User: Which surface of the target does this antibody Fv cover? The target is a plasmid stabilization system protein from the Microgenomates group.

Target: MDIELSSNFLKKAKRLSKEEKVLLSDRIEIFRDNVNDSRLKIHPLTGKLKGLLSFSLNYSKRVTFVYLEKEKVLFIDVGSHDQVYK

Starting Fv: VH: QVQLQESGPGLVKPSETLSLTCTVSGFSITLQIWHWVRQAPGKGLEWLGVIITQLETEYNTPFTSRLTISVDTSKNQFSLKLSSVTAADTAVYYCARQGSYAFDHWGQGTLVTVSS VL: EIVLTQSPDFQSVTPKEKVTITCRASQSVSSSLHWYQQKPDQSPKLLIKHATTLESGIPSRFSGSGSGTDFTLTINSLEAEDAATYYCQQSYSDPWTFGQGTKLEIK

Modelled complex:
């Protein structure tokens, strides 16, 4: 799985806590190894964000992404439900 | 499949800067967690610092004024610079990857001797 | 800084025997305690993560137990290749620290 990072994703990821940055690294390793891993809790988004997917960072925060190709994704945003689903 | 390899000069003069590079293969360093650890001859392991690529760096307290850890994502490499070295900095230097909890991948180590 | 104190510093052991190594933390590290093996002239190798979880590819004769401040690494039937120095390491609080090491030699 090839992962590209948007500038918005990087801006938001830099503001995560130390614990959340470590957890992001763990989730990305899982994501690259097996995108179907149940720990990711991947689901499509609706409404204004229709066409995007998200995976779980922790209980309160998610990463939003989109497939660019079959084996290539773009990470778009990271944050709480209110921040990423807006 | 993930492999880490340290490289750099094995001999450094006192007061100069120790500079090492860790080349990572089989795995992207982007948004991953990379450490430097050293071991003086016949001594135990000492944690030096960490970089979460593109996000954050942190150094062990005794090294905060002398240590820099940086990354070159285009070469899939991260590096260590330790300034103003003395004989006490003679050690085997390891780069390591942090998995979920612990250092699950280590480089083979490189001996750096600080001597006139 | 959390100090990890291992016991014993050194042990000479006979193959097939059970060996226990302890690690005591100066304050609670919960389950964020890991064990490494280092053979002469080699880099450290992860054995046990998160107090009790055996790393993939490590023989089942290795096990870990404990939480909080008191942790144990157990080798249930020592093999000759287990002659090494063993380190505990905590990842609970910055800075991350290692125990002083326990050297095992074969009689």
């Amino acid at each position: 799985m090839d992962i590209e990072l948007s500038s918005n994703f990087l801006k938001k990821a830099k503001r995560l806590s130390k614990e959340e940055k470590v957890l992001l690294s763990d989730r990305i390793e899982i994501f690259r190894d097996n995108v179907n891993d149940s720990r990711l809790k991947i689901h499509p988004l609706t409404g204004k964000l229709k066409g995007l997917l998200s995976f779980s960072l922790n209980y309160s925060k998610r990463v939003t992404f989109v497939y660019l190709e079959k084996e290539k994704v773009l990470f778009i945003d990271v944050g709480s439900h209110d921040q990423v689903y807006k | 499949q993930v492999q880490l390899q340290e490289s750099g000069p094995g001999l450094v003069k006192p007061s100069e800067t120790l500079s090492l590079t860790c080349t990572v293969s089989g795995f992207s360093i982007t948004l991953q967690i990379w450490h430097w650890v050293r071991q003086a001859p016949g001594k135990g392991l000492e944690w030096l610092g960490v970089i979460i690529t593109q996000l954050e760096t942190e150094y062990n307290t005794p090294f905060t004024s002398r240590l820099t850890i940086s990354v070159d994502t285009s070469k899939n490499q991260f590096s260590l610079k330790l300034s103003s070295v003395t004989a006490a900095d003679t050690a085997v230097y390891y780069c390591a990857r942090q998995g979920s909890y612990a250092f699950d991948h280590w480089g083979q180590g490189t001996l750096v001797t600080v001597s006139s | 800084e959390i100090v990890l104190t291992q016991s014993p510093d050194f042990q000479s052991v006979t193959p097939k025997e059970k060996v226990t190594i302890t690690c005591r933390a100066s304050q609670s590290v919960s389950s964020s305690l890991h064990w490494y093996q280092q053979k002469p002239d080699q880099s450290p190798k992860l054995l046990i993560k998160h107090a009790t979880t055996l790393e993939s590819g490590i023989p089942s004769r290795f096990s870990g137990s404990g939480s909080g401040t008191d942790f144990t690494l157990t080798i249930n039937s020592l093999e000759a290749e287990d002659a090494a120095t063993y380190y505990c390491q905590q990842s609970y609080s910055d800075p991350w620290t290692f125990g002083q090491g326990t050297k095992l030699e074969i009689k």

Expert: It covers a mostly helical face, including a hydrophobic patch around L5, F9 and I28, the basic K18 and K21, and the acidic D26 and E29. Target residues have no prefix, while H: and L: mark the antibody's heavy and light chains, each numbered sequentially. Every structure and binding effect described here is computed, not measured.

User: What does H:Q32->L + H:I33->H do?

Expert: H:Q32 hydrogen-bonds to the side chain and backbone of S25, and H:I33 rests against V22 and S25. The design comes out far behind the start in the prediction. No reliable binding pose emerges, so lost bonding to S25 is only a possible cause.

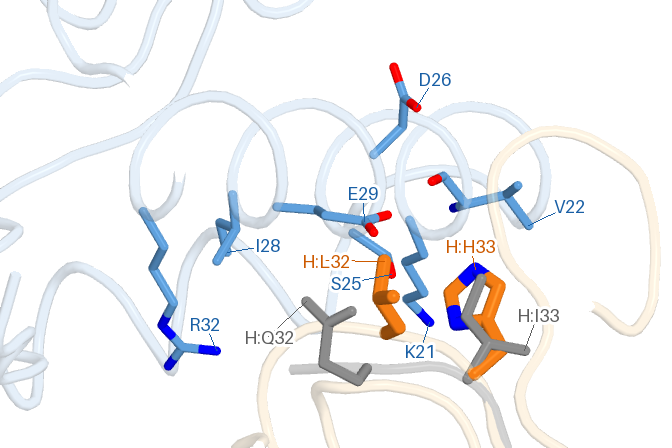
H:Q32->L + H:I33->H is overlaid on the earlier pose near V22 and S25, with old side chains gray, new ones orange and target residues blue. Only one of the repeated predictions is pictured each time, with dashes for its possible hydrogen bonds; a bond that most other predictions lack is treated as absent in the text.

User: And H:I52->E + H:L55->W + L:D94->Q?

Expert: H:I52 and H:L55 both touch K21, H:L55 also meets A13, and L:D94 forms a salt bridge with K18. The combination is predicted to be strongly deleterious. The Fv cannot be placed with confidence, leaving no contacts to explain why.

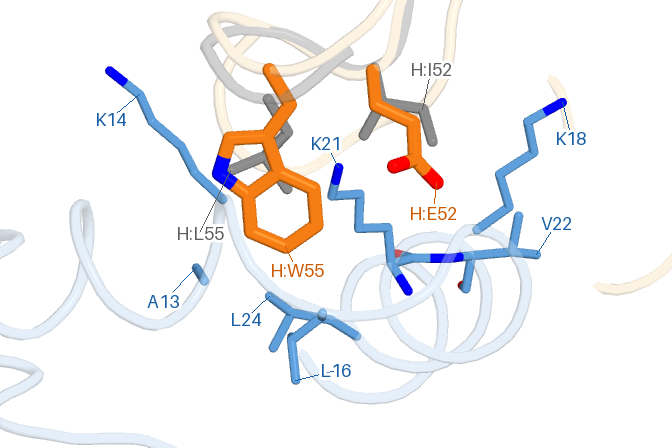
H:I52->E + H:L55->W is overlaid on the earlier pose near A13, K18 and K21.

User: How about H:I33->V + H:L55->G + L:D94->S?

Expert: The original residues contact V22 and S25, A13 and K21, and K18, respectively. Replacing them is expected to reduce affinity sharply, so the start remains the current lead. The pose is again uncertain, but shrinking two hydrophobic side chains and removing a charge plausibly takes away too much interface.

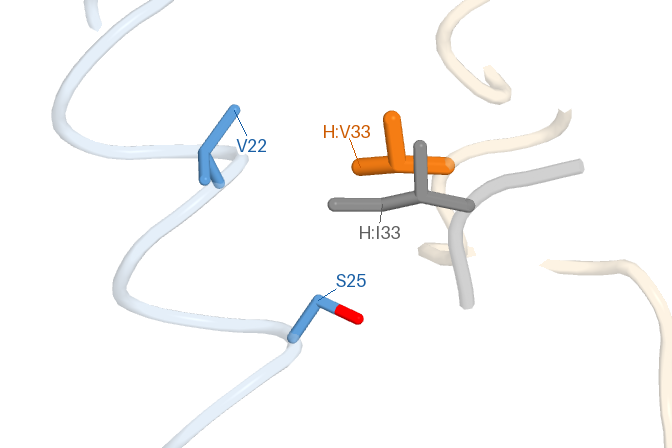
H:I33->V is shown beside V22 and S25.

User: What happens with H:G99->L + L:D94->E?

Expert: H:G99 has no consistent target contact, while L:D94 pairs with K18. This design comes out far ahead in the prediction and becomes the current lead. H:L99 lies against E29, and L:E94 keeps the salt bridge. H:S100 gains a backbone hydrogen bond with D26, and H:Y101 meets V22. Adding packing while preserving the charge pair probably helps, though neither substitution is tested alone.

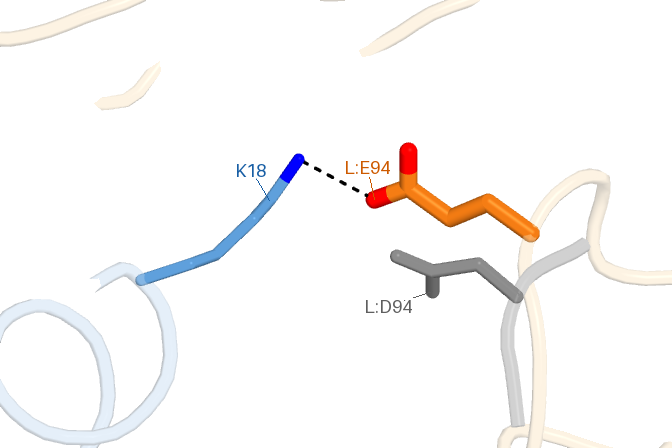
L:D94->E is shown beside K18.

User: What about H:E56->H + H:L99->I + H:S100->G?

Expert: In the current lead, H:E56 forms salt bridges with K18 and K21, H:L99 touches E29, and H:S100 bonds to D26. The set is predicted to be highly damaging. H:I99 and H:G100 preserve their predecessors' contacts, but H:H56 only grazes the lysines, making the lost negative charge the likeliest cause.

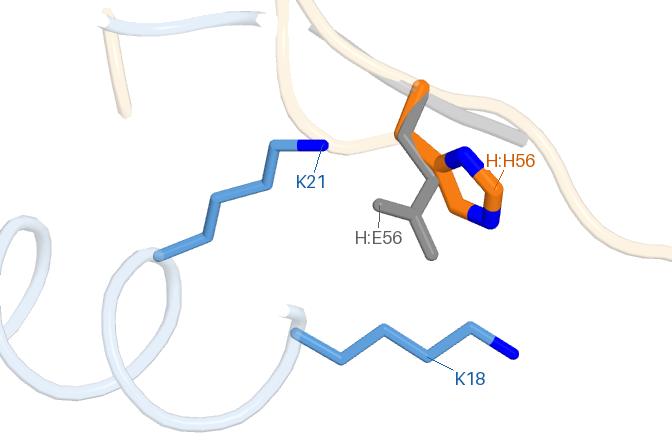
H:E56->H is shown with K18 and K21.

User: How does H:L55->Y + H:Q98->W fare?

Expert: H:L55 sits against A13, K14 and K21, and H:Q98 just brushes V22. The pair is expected to hurt considerably. H:Y55 hydrogen-bonds to the L10 backbone and still meets K14 and K21, while H:W98 hardly reaches S25. H:I52 shifts from K21 to K18, and H:S100 loses its D26 bond, suggesting that the bulky rings disturb the surrounding fit.

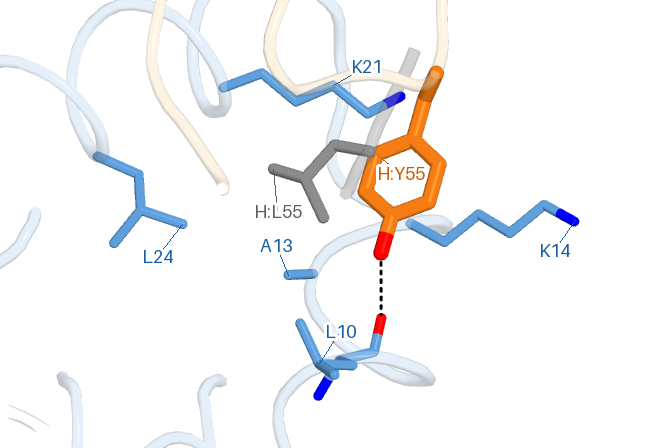
H:L55->Y is shown among L10, A13, K14 and K21.

User: And H:Q32->R + H:Q54->P?

Expert: H:Q32 bonds to S25, and H:Q54 only skims L5, L10 and K14. The substitutions are predicted to be beneficial, and this design becomes the current lead. H:R32 forms a salt bridge with E29, although it also lies against the target's like-charged R32. H:P54 settles on L10, and new backbone hydrogen bonds link H:T30 with R32 and H:L31 with S25. These gains may together outweigh the repulsion.

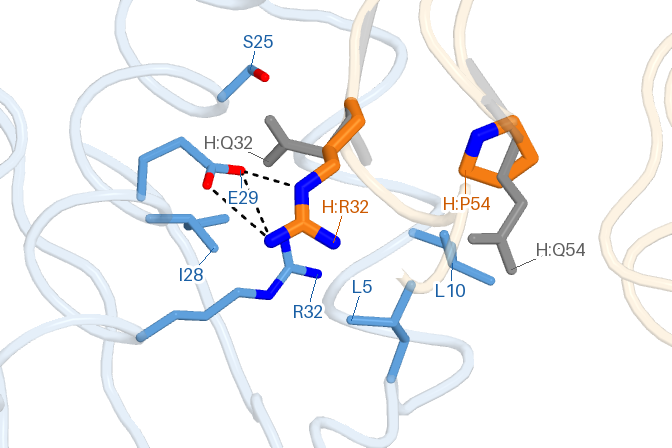
H:Q32->R + H:Q54->P is shown with target residues L10, S25, E29 and R32.

User: What comes of H:R32->Y + H:E56->W + H:R97->K?

Expert: Both arginines form salt bridges with E29, while H:E56 touches K18 and pairs with K21. The design falls far behind in the prediction. H:K97 keeps its bridge, H:Y32 contacts I28 and E29 and hydrogen-bonds to R32, and H:W56 leans on K21. Aromatic contacts apparently fail to replace two salt bridges. The H:T30 bond also disappears, and H:D104 sits near the like-charged E29.

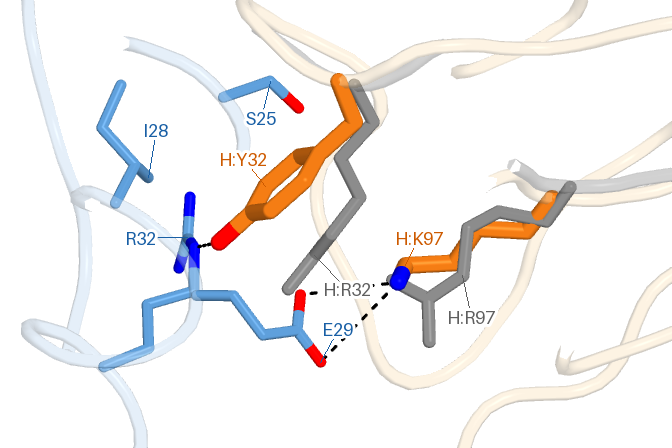
H:R32->Y + H:R97->K is shown with target residues I28, E29 and R32.

User: How about H:T30->Q + H:I52->L?

Expert: H:T30 has a backbone hydrogen bond with R32, and H:I52 touches K21. The change is expected to reduce affinity greatly. H:Q30 trades that bond for contact with L5, while H:L52 still meets K21. The lost bond or the altered branching may matter, but the contacts hardly explain so large an effect.

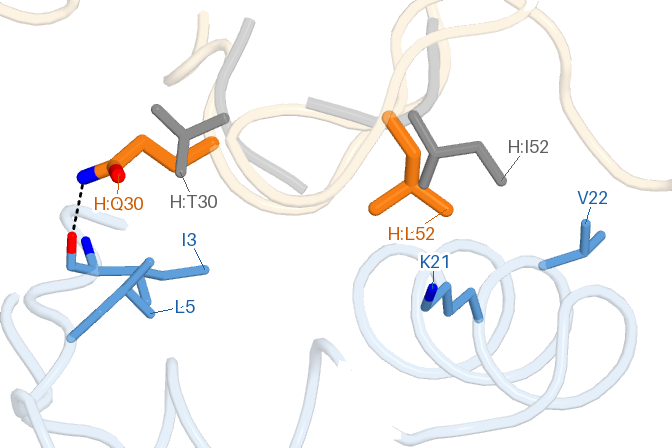
H:T30->Q + H:I52->L is shown with L5 and K21.

User: What does H:L31->T + H:I52->T do?

Expert: H:L31 nestles among L5, F9, I28 and F75, and H:I52 lies along K21. The pair is predicted to be severely damaging. There is no dependable pose to inspect, though threonine may be too small and polar to replace this packing.

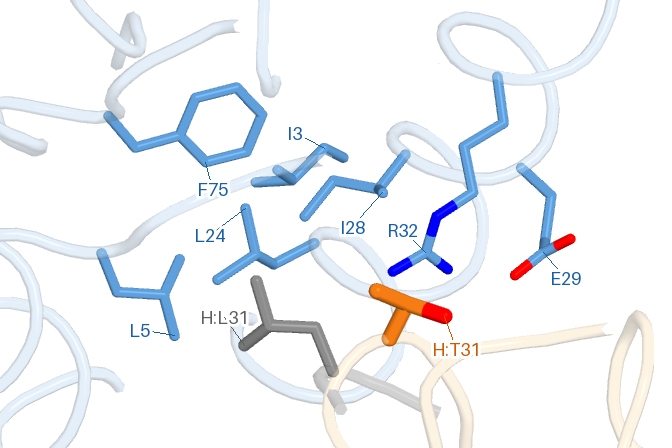
H:L31->T is overlaid on the earlier pose near L5, I28 and F75.

User: And H:E58->Y + L:E94->W?

Expert: Both glutamates form salt bridges with K18. Replacing them is expected to hurt badly. The two rings rest against K18 but cannot balance its charge, so losing both acidic partners at once is the likely cost.

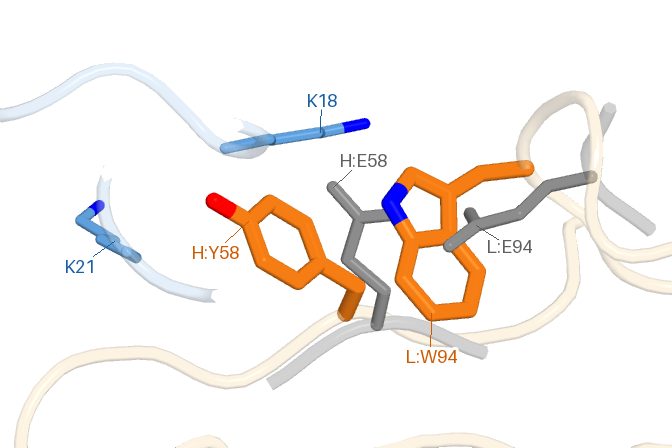
H:E58->Y + L:E94->W is shown with K18 and K21.

User: What happens with H:T53->V + H:E58->N + H:F103->L?

Expert: H:E58 lies against K18 and pairs with its charge, while the other two have no persistent target contact. The set is predicted to be advantageous and is carried forward as the current lead. H:N58 hydrogen-bonds to K18, and H:V53 and H:L103 still make no steady contact. A neutral partner may suffice because L:E94 retains its salt bridge. The contacts do not explain the gain, which could arise within the antibody.

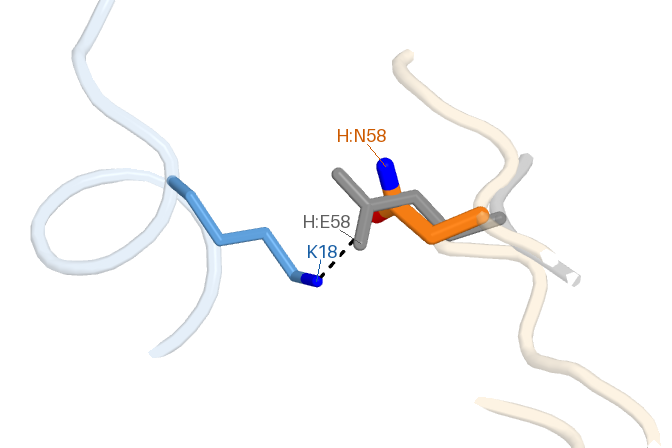
H:E58->N is shown beside K18.

User: What about H:R32->Q + H:P54->Q + H:S100->N?

Expert: H:R32 pairs with E29, H:P54 touches L10, and H:S100 has a backbone bond with D26. This design comes out behind in the prediction. H:N100 keeps that bond, but H:Q32 returns to S25 and H:Q54 makes only glancing contact. H:T30 and H:N58 also lose their hydrogen bonds. Undoing the earlier arginine and proline pair probably accounts for the decline.

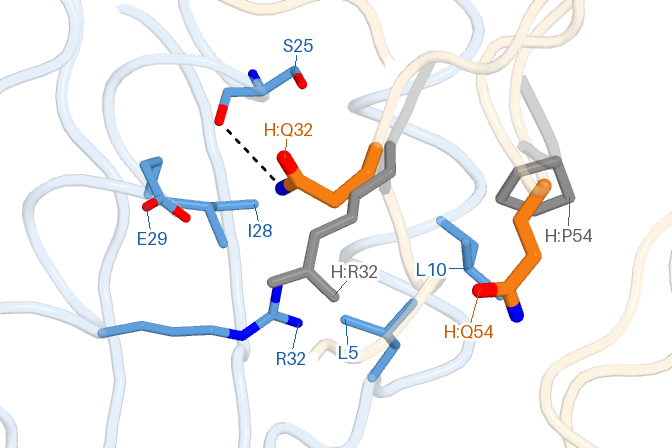
H:R32->Q + H:P54->Q is shown with L10, S25 and E29.

User: How does H:L31->F + H:I33->T fare?

Expert: H:L31 contacts L5, F9 and I28, and H:I33 covers V22 and S25. The substitutions are predicted to be strongly deleterious. H:F31 additionally reaches L10 and L24, while H:T33 bonds to S25 but leaves V22. H:R32 loses its packing against E29, H:P54 leaves L10, and H:N58 loses its K18 bond. The larger ring may displace its neighbors, or the lost V22 contact may be costly.

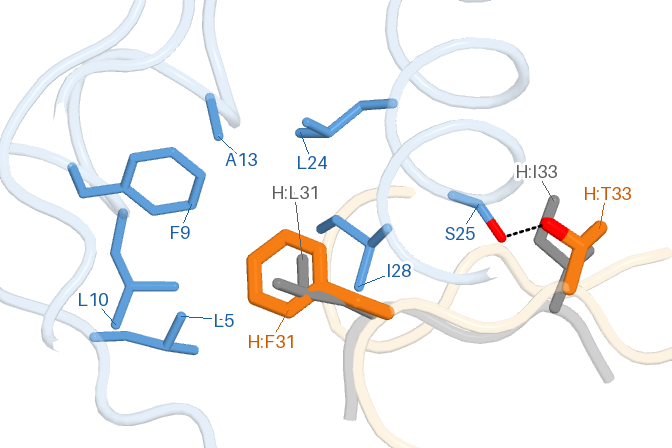
H:L31->F + H:I33->T is shown with L5, F9, L10, L24, S25 and I28.

User: And H:L31->I + H:L55->W?

Expert: H:L31 occupies the same hydrophobic patch, and H:L55 meets A13 and K21. The pair is expected to reduce affinity. H:I31 adds L10 and L24, and H:W55 adds K14. However, H:R32 loses its packing against E29 and R32, the H:T30 bond goes, and H:R97 approaches the like-charged R32. The extra contacts seem to come at the expense of the fit elsewhere.

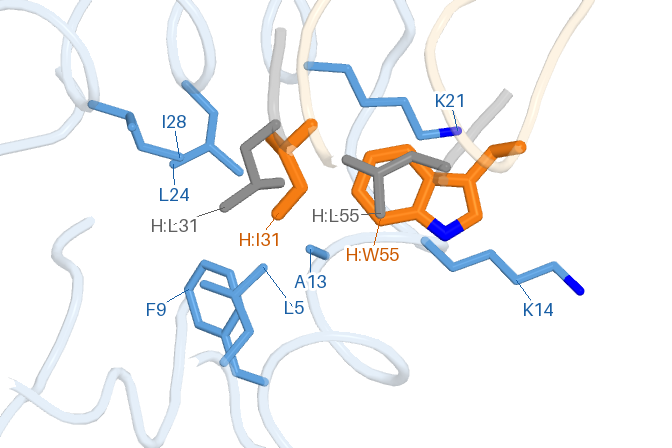
H:L31->I + H:L55->W is shown with L5, F9, A13, K14, K21 and I28.

User: Which design is best overall?

Expert: It is the current lead, which comes out far ahead of the start in the prediction and has a confidently modelled interface. It carries H:Q32->R + H:T53->V + H:Q54->P + H:E58->N + H:G99->L + H:F103->L + L:D94->E.

Final Fv: VH: QVQLQESGPGLVKPSETLSLTCTVSGFSITLRIWHWVRQAPGKGLEWLGVIIVPLETNYNTPFTSRLTISVDTSKNQFSLKLSSVTAADTAVYYCARQLSYALDHWGQGTLVTVSS VL: EIVLTQSPDFQSVTPKEKVTITCRASQSVSSSLHWYQQKPDQSPKLLIKHATTLESGIPSRFSGSGSGTDFTLTINSLEAEDAATYYCQQSYSEPWTFGQGTKLEIK

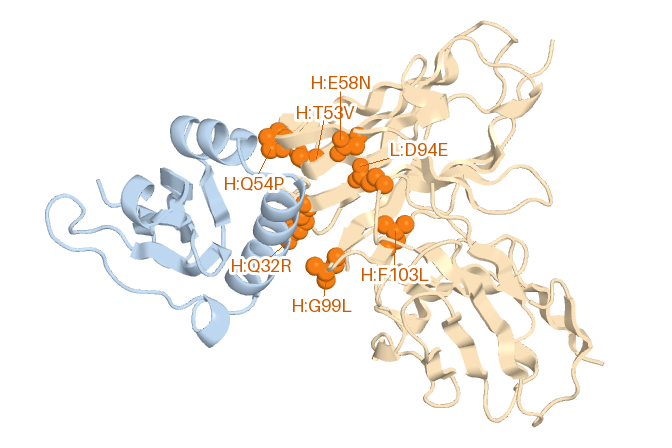
The final complex is shown with the target pale blue, the binder pale orange and side chains that differ from the start as orange spheres.

User: What does this target want from a binder?

Expert: The substitutions always come in groups, so preferences at single positions are inferences. The predictions favor moderately sized aliphatic side chains: H:L31 in the L5, F9 and I28 patch, H:I33 on V22, H:P54 on L10, and H:I52 and H:L55 along K21.

They also favor complementary charges, with H:E56 facing K21, L:E94 facing K18, and H:R32 and H:R97 facing E29. H:L99 adds packing at E29, a neutral hydrogen-bonding residue serves at H:58, and backbone bonds at H:30, H:31 and H:100 complete the interface.

The predictions argue against stripping several acidic partners from the lysines, making the aliphatic positions smaller or polar, and introducing bulky aromatics at these sites, even where they touch more of the target.